# Substitutions in a nanobody designed against a DUF5626 family protein

Target, a DUF5626 family protein from Lactiplantibacillus: MCSFTCKARATTHTYSVSEANYSWSASYKVKVVKNKIVKISNVKLHSFTGKIIGYSTAHNAKKATLTIVKSYKIVRTRIRLIATFSHGSLHVKAS

Starting nanobody, numbered sequentially along the chain: QVQLQESGGGLVQPGGSLRLSCAASGTSDPSPVMGWYRQAPGKERELVASIFRYYPPRYAESVEGRFTISRDNVKNTLYLQMNSLKPEDTAMYYCRDFKYFSWGQGTQVTVSS

This is the structural model for those sequences.
């Protein structure tokens, strides 16, 4: 328990989120201020199979998502690179 | 974070060979995907070859059969063996890490008689 005399630091951290596999790679940065996600930036993308035709980002205080749309032949696929902030750390998952 | 240092470029006659090296440092866990790009004067950088562990390497059509990408996981070094070089292979060659999207500074290859 922290009393009113306990000095809470205004902590700003920038995390790098990245994933790479046979089909694609991606990275972005996540700015966290006082344990809340406030910004996504510096999106970088590469496709090894097919073409990236678009991307978008979204976040709330605890979750950042990069959504990538790829086209390979006539098939379109959505990929999500998700960063979740919990218990003072950032957890990364791709789907 | 990863730092990349290319070497092995130079001047060579058509039909000659060169071997490029890219030493990677700053991580104990090497990126699963790395590649070589080249940039000729007045052109955009193009991906020449890439390698993902456990899968066969990939090559641009213009270099297929002449260039070979490989890596040495003990030395954490990426290689590009370039055979049967042509004047159109003249370019600055760059190593790239696709997990951290890092670039090296480049090494010049010039193919000229």
């Amino acid at each position: 328990m922290c009393s009113f005399t306990c000095k809470a630091r205004a902590t700003t951290h920038t995390y790098s989120v990245s994933e790479a596999n046979y089909s694609w790679s991606a990275s972005y940065k996540v700015k966290v201020v006082k344990n809340k996600i406030v910004k996504i930036s510096n999106v970088k993308l590469h496709s090894f199979t097919g073409k990236i035709i678009g991307y978008s980002t979204a976040h709330n205080a605890k979750k950042a998502t990069l959504t990538i749309v790829k086209s390979y032949k006539i098939v379109r696929t959505r990929i999500r690179l998700i960063a979740t902030f919990s218990h003072g750390s950032l957890h990364v998952k791709a789907s | 974070q990863v730092q990349l240092q290319e070497s092995g470029g130079g001047l060579v006659q058509p039909g000659g060979s060169l071997r490029l090296s890219c030493a990677a440092s700053g991580t104990s866990d090497p990126s699963p995907v790395m590649g070589w790009y080249r940039q000729a004067p007045g052109k955009e950088r193009e991906l020449v070859a890439s390698i993902f562990r456990y899968y066969p390497p990939r090559y641009a059509e213009s270099v297929e059969g002449r260039f070979t990408i490989s890596r040495d996981n003990v030395k954490n070094t990426l290689y590009l063996q370039m055979n049967s070089l042509k004047p159109e292979d003249t370019a600055m060659y760059y190593c790239r890490d696709f997990k951290y999207f890092s670039w090296g500074q480049g090494t010049q290859v010039t193919v000229s008689s």

All structures and changes in binding described here are computed predictions, not measurements.

(1) As a variant of the starting design, R58K is predicted to be a stronger binder of the target. In CDR2, R58 lies against target Y22 and F48 and hydrogen-bonds to both backbones and to the Y22 side chain. Lysine keeps only the bond to the F48 backbone, while binder F52 trades contact with target N21 for F48. These contacts do not readily explain the gain. The mutant becomes the current lead.

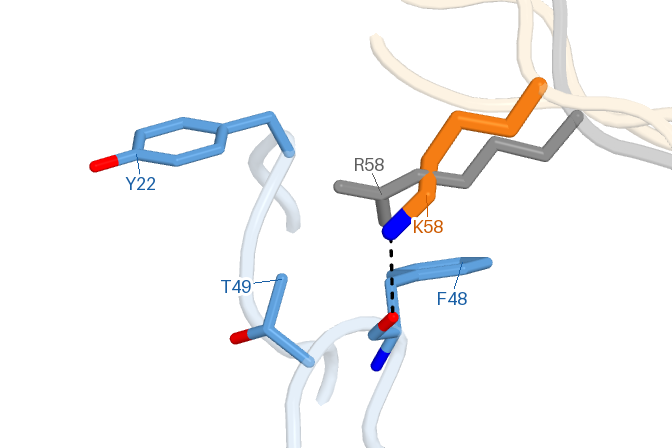
R58K beside target Y22, F48 and T49, with the old side chain in gray, the new one in orange and target residues in blue. Throughout, dashed lines are the polar contacts of just the one model drawn; the text goes by what most predictions agree on, which may be fewer bonds.

(2) According to the model, F98S likely diminishes binding. Either residue at this CDR3 position makes a backbone hydrogen bond to target S25, but serine gives up the ring's packing against target H46 and F48. Binder S50 also loses touch with F48. New contacts from binder K99 to target S18 and E19 apparently do not make up for the lost aromatic packing, and F98 is retained.

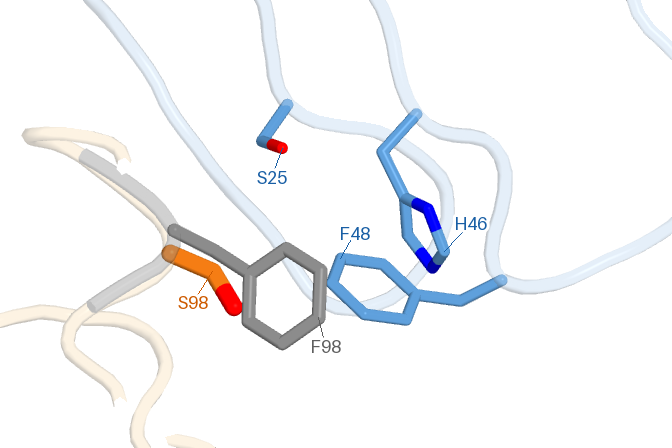
F98S with target S25, H46 and F48.

(3) Mutant K99Y, evaluated against the target, shows a computed gain in affinity. In CDR3, K99 only grazes target S18, A20 and S27. Tyrosine rests on the strand formed by target S18, E19 and A20 and makes a backbone hydrogen bond to S18, while binder K58 gains contact with target Y22. A flat, rigid ring probably covers this strand better than a flexible lysine does. K99Y joins R58K in the current lead.

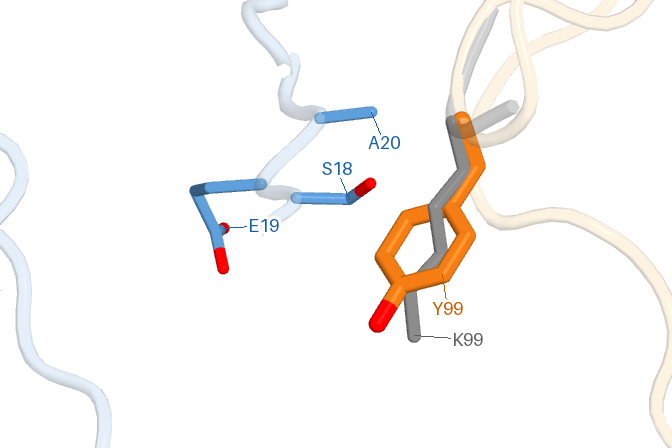
K99Y with target S18, E19 and A20.

(4) Our calculations indicate that Y55D strongly disfavors complex formation. Y55, in CDR2, packs against Y22 in a target loop. With aspartate, the nanobody cannot be placed reliably on the target, so its new contacts are unknown. A short, charged side chain is presumably a poor replacement in a contact between aromatic rings. The current lead keeps Y55.

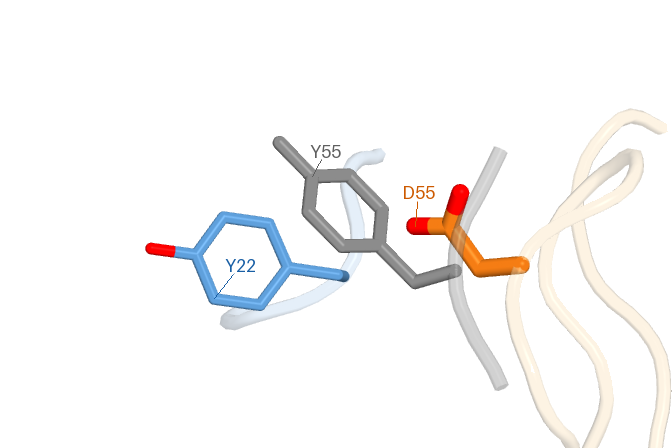
Y55D with target Y22.

(5) F52S, in the binder's CDR2, is predicted to weaken binding greatly. In the current lead, F52 contacts both Y22 and F48 of the target, whereas the mutant yields no trustworthy bound structure. Serine is probably too small and polar to bridge these aromatic loop residues, and the substitution is dropped.

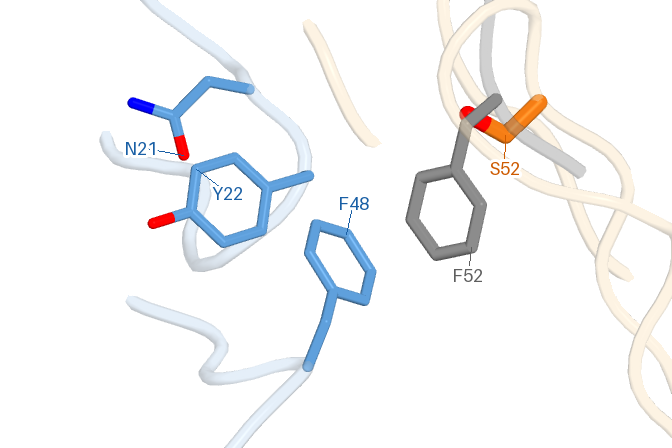
F52S with target N21, Y22 and F48.

(6) Relative to the current lead, F101L is modelled as a much weaker binder. F101, in CDR3, lies across target strand residues S25, A26, S27, K44 and L45. The leucine mutant has no dependable binding geometry. Because leucine is also nonpolar, the result suggests that hydrophobicity alone is insufficient and that this surface calls for a broad, flat side chain. Leucine is not carried forward.

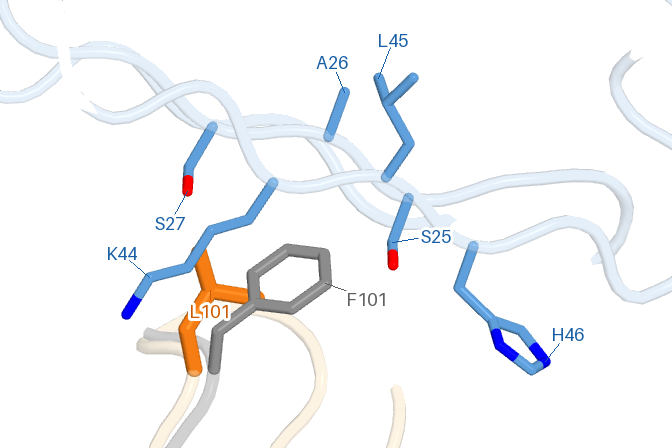
F101L laid onto the earlier design's pose, with target S25, A26, S27, K44, L45 and H46.

(7) From what the model says, Y99Q likely reduces binding. Tyrosine's packing along target S18, E19 and A20 and its backbone hydrogen bond to S18 give way to glancing contacts with target S18, A20, A26 and S27. Glutamine thus resembles the original lysine, perhaps because neither flexible chain settles against the strand. Y99 stays.

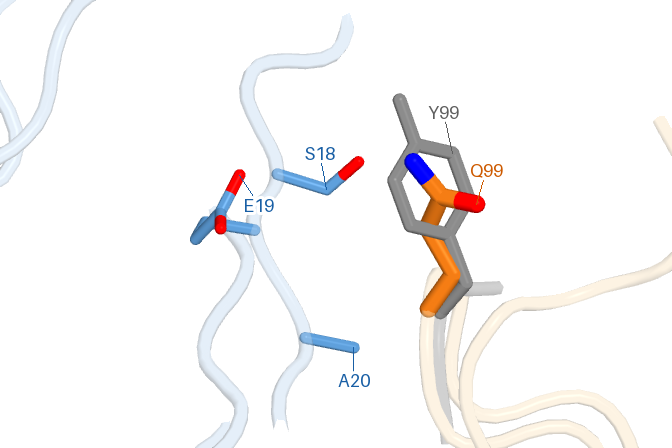
Y99Q with target S18, E19 and A20.

(8) Mutant F101Y shows a large loss in predicted affinity. The tyrosine hydrogen-bonds to the backbone and side chain of target S25 and still covers S25, A26, S27 and K44. However, it no longer reaches target L45, and binder P32 loses contact with target A20. Accommodating the hydroxyl may shift the ring or cost more in desolvation than the new bonds repay. The current lead is unchanged.

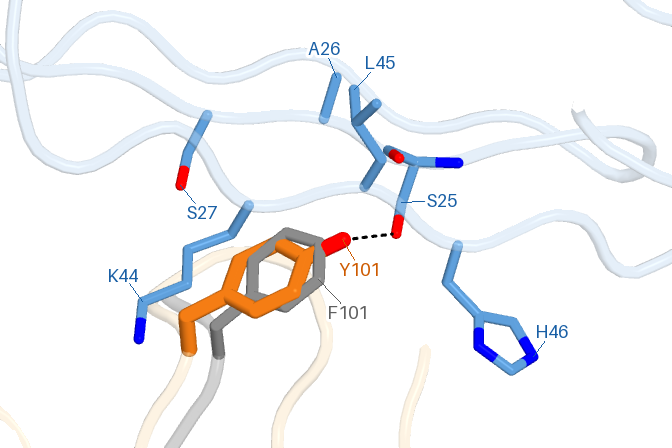
F101Y with target S25, A26, S27, K44, L45 and H46.

(9) The calculations indicate that S50K heavily disfavors association with the target. The small S50 of CDR2 sits against target F48, and no reliable complex emerges once it becomes lysine. A plausible reading is that a long, charged side chain cannot fit beside F48, which binder F52 and F98 also contact. S50 is retained.

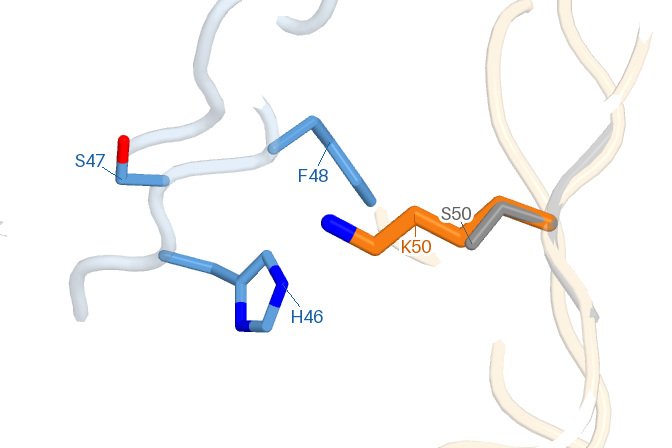
S50K laid onto the earlier design's pose, with target H46, S47 and F48.

(10) The reversion K58R in the binder leaves predicted binding about as it is. Lysine touches target Y22 and hydrogen-bonds to the backbone of target F48, while arginine touches both residues and bonds to the Y22 backbone. These arrangements appear comparable, so the advantage of lysine in mutant 1 may depend on the rest of the sequence, which now includes Y99. The current lead keeps K58.

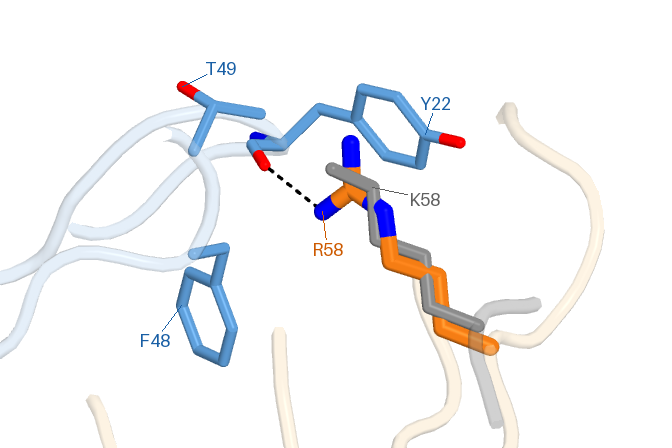
K58R with target Y22, F48 and T49.

(11) As a variant of the current lead, R96T is expected to be a weaker binder. R96, in CDR3, only brushes target H46, and threonine makes no lasting contact with the target. Elsewhere, binder K58 gains a hydrogen bond to target T49, and binder P32 parts from target A20. The direct contacts explain little, although arginine may help to shape CDR3. R96 stays.

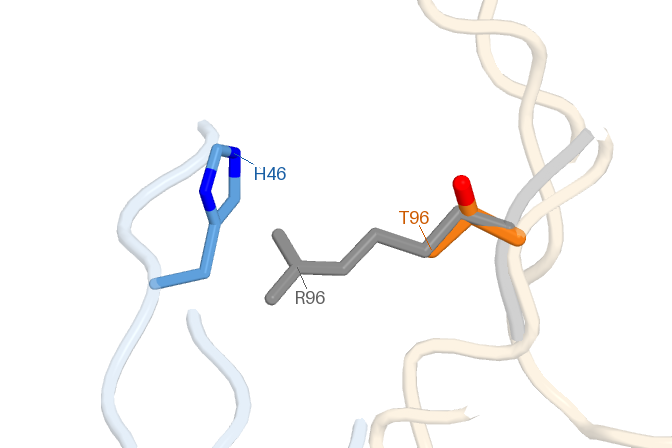
R96T with target H46.

(12) The model suggests that K58H sharply diminishes binding. Lysine contacts target Y22 and hydrogen-bonds to the backbone of target F48, but the placement of the histidine mutant is uncertain. Histidine is shorter than lysine or arginine and mostly uncharged, so it may fail to reach the loop backbone that both can engage. The substitution is not kept.

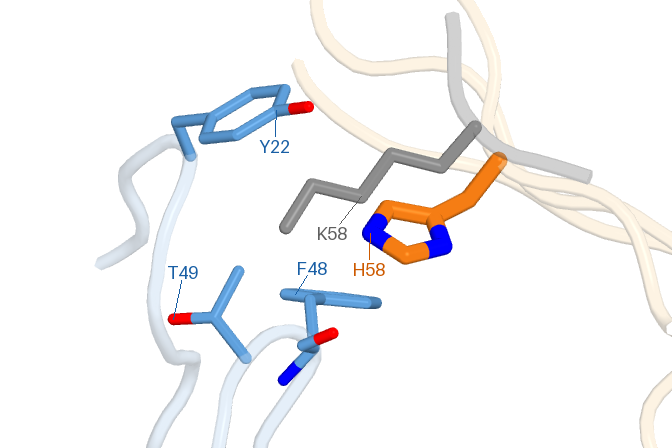
K58H with target Y22, F48 and T49.

(13) Mutant Y99T, assessed against the target, shows a computed loss in affinity. Threonine merely skims target S18, A20 and S27, without tyrosine's backbone hydrogen bond to S18 or its packing from S18 to A20. The short, branched side chain probably covers too little of the strand, and the current lead retains Y99.

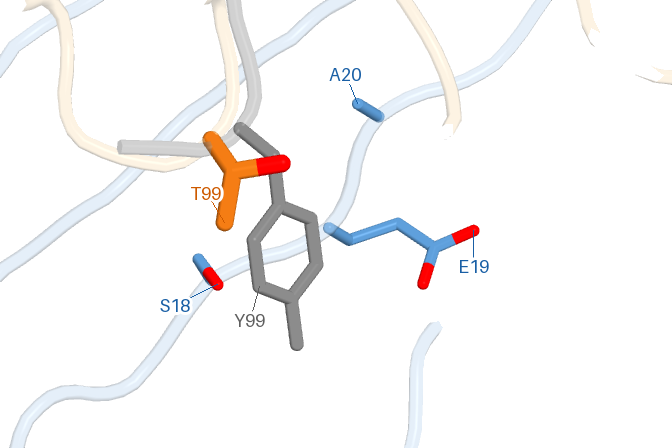
Y99T with target S18, E19 and A20.

(14) Our calculations indicate that F101W favors complex formation. Tryptophan preserves phenylalanine's contacts with target S25, A26, S27, K44 and L45, extends to H46 and hydrogen-bonds to S27. Binder F98 gains packing against target S25, although binder P32 loses target A20. The indole appears to suit these strands because, unlike tyrosine, it adds a polar bond while widening the area covered. F101W joins R58K/K99Y in the current lead.

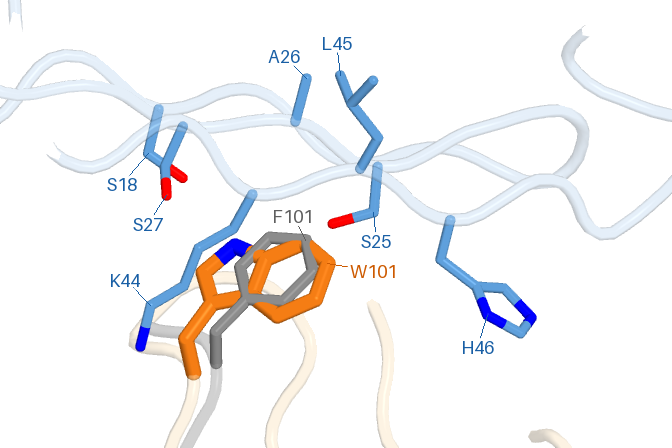
F101W with target S18, S25, A26, S27, K44, L45 and H46.

(15) Y99A in the binder is predicted to weaken binding severely. Alanine keeps the backbone hydrogen bond to target S18 but loses the packing against S18, E19 and A20. Together with the lysine, glutamine and threonine results, this points to the ring's coverage of the strand as the main contribution of position 99. Tyrosine is retained.

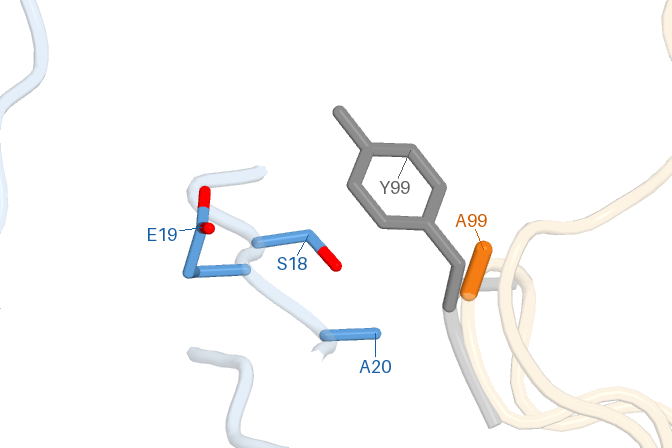
Y99A with target S18, E19 and A20.

(16) Compared with the current lead, W101Q is modelled as a far weaker binder. Tryptophan spans target S25 to S27 and K44 to H46 and hydrogen-bonds to S27, whereas the glutamine mutant gives no credible bound arrangement. Glutamine can also donate a hydrogen bond, so the missing aromatic surface is the likelier cause. W101 stays.

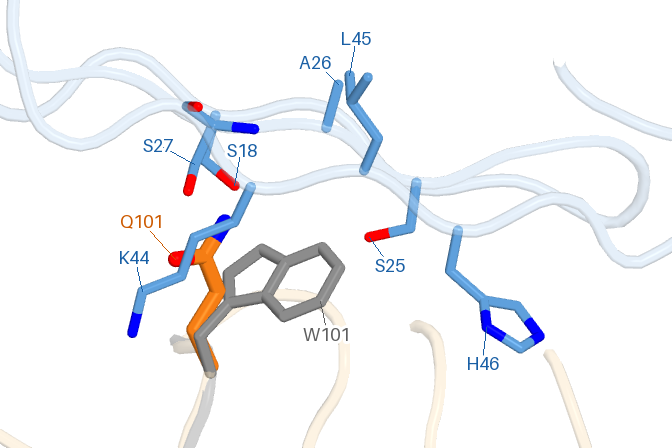
W101Q laid onto the earlier design's pose, with target S18, S25, A26, S27, K44, L45 and H46.

The best design overall is R58K/K99Y/F101W. Its interface is modelled with confidence, and it is predicted to bind far better than the starting nanobody.

Final sequence: QVQLQESGGGLVQPGGSLRLSCAASGTSDPSPVMGWYRQAPGKERELVASIFRYYPPKYAESVEGRFTISRDNVKNTLYLQMNSLKPEDTAMYYCRDFYYWSWGQGTQVTVSS

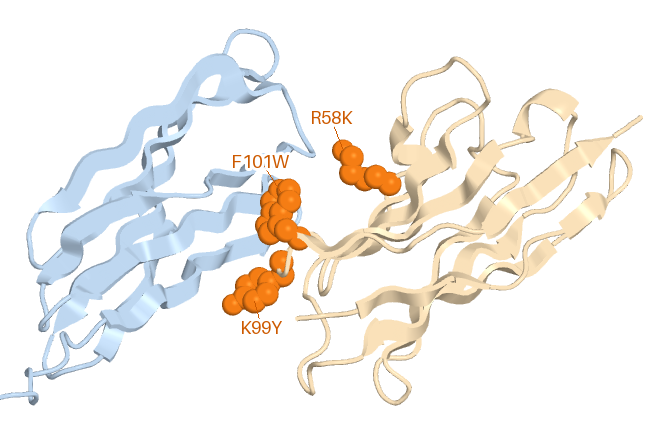
The final complex, with the target in pale blue, the binder in pale orange and the R58K/K99Y/F101W side chains as orange spheres.

The predictions favor a binder that lays aromatic CDR3 side chains across the target's strands. Tryptophan is the preferred residue among those tried at binder position 101, covering target S25 to S27 and K44 to H46. Tyrosine is preferred at position 99, along target S18 to A20, and phenylalanine at 98, against target H46 and F48. Around the target's loop residues Y22 and F48, the predictions favor a CDR2 with aromatic F52 and Y55, a small residue such as serine at 50, and a long, cationic hydrogen-bond donor at 58, either lysine or arginine. Binder R96 is also favored over threonine despite little direct contact.

The models argue against replacing these aromatic residues with smaller side chains, whether polar or aliphatic, and against lysine at binder position 50 or histidine at 58. They also disfavor tyrosine at 101, where added hydrogen bonds come with reduced packing and much weaker predicted binding.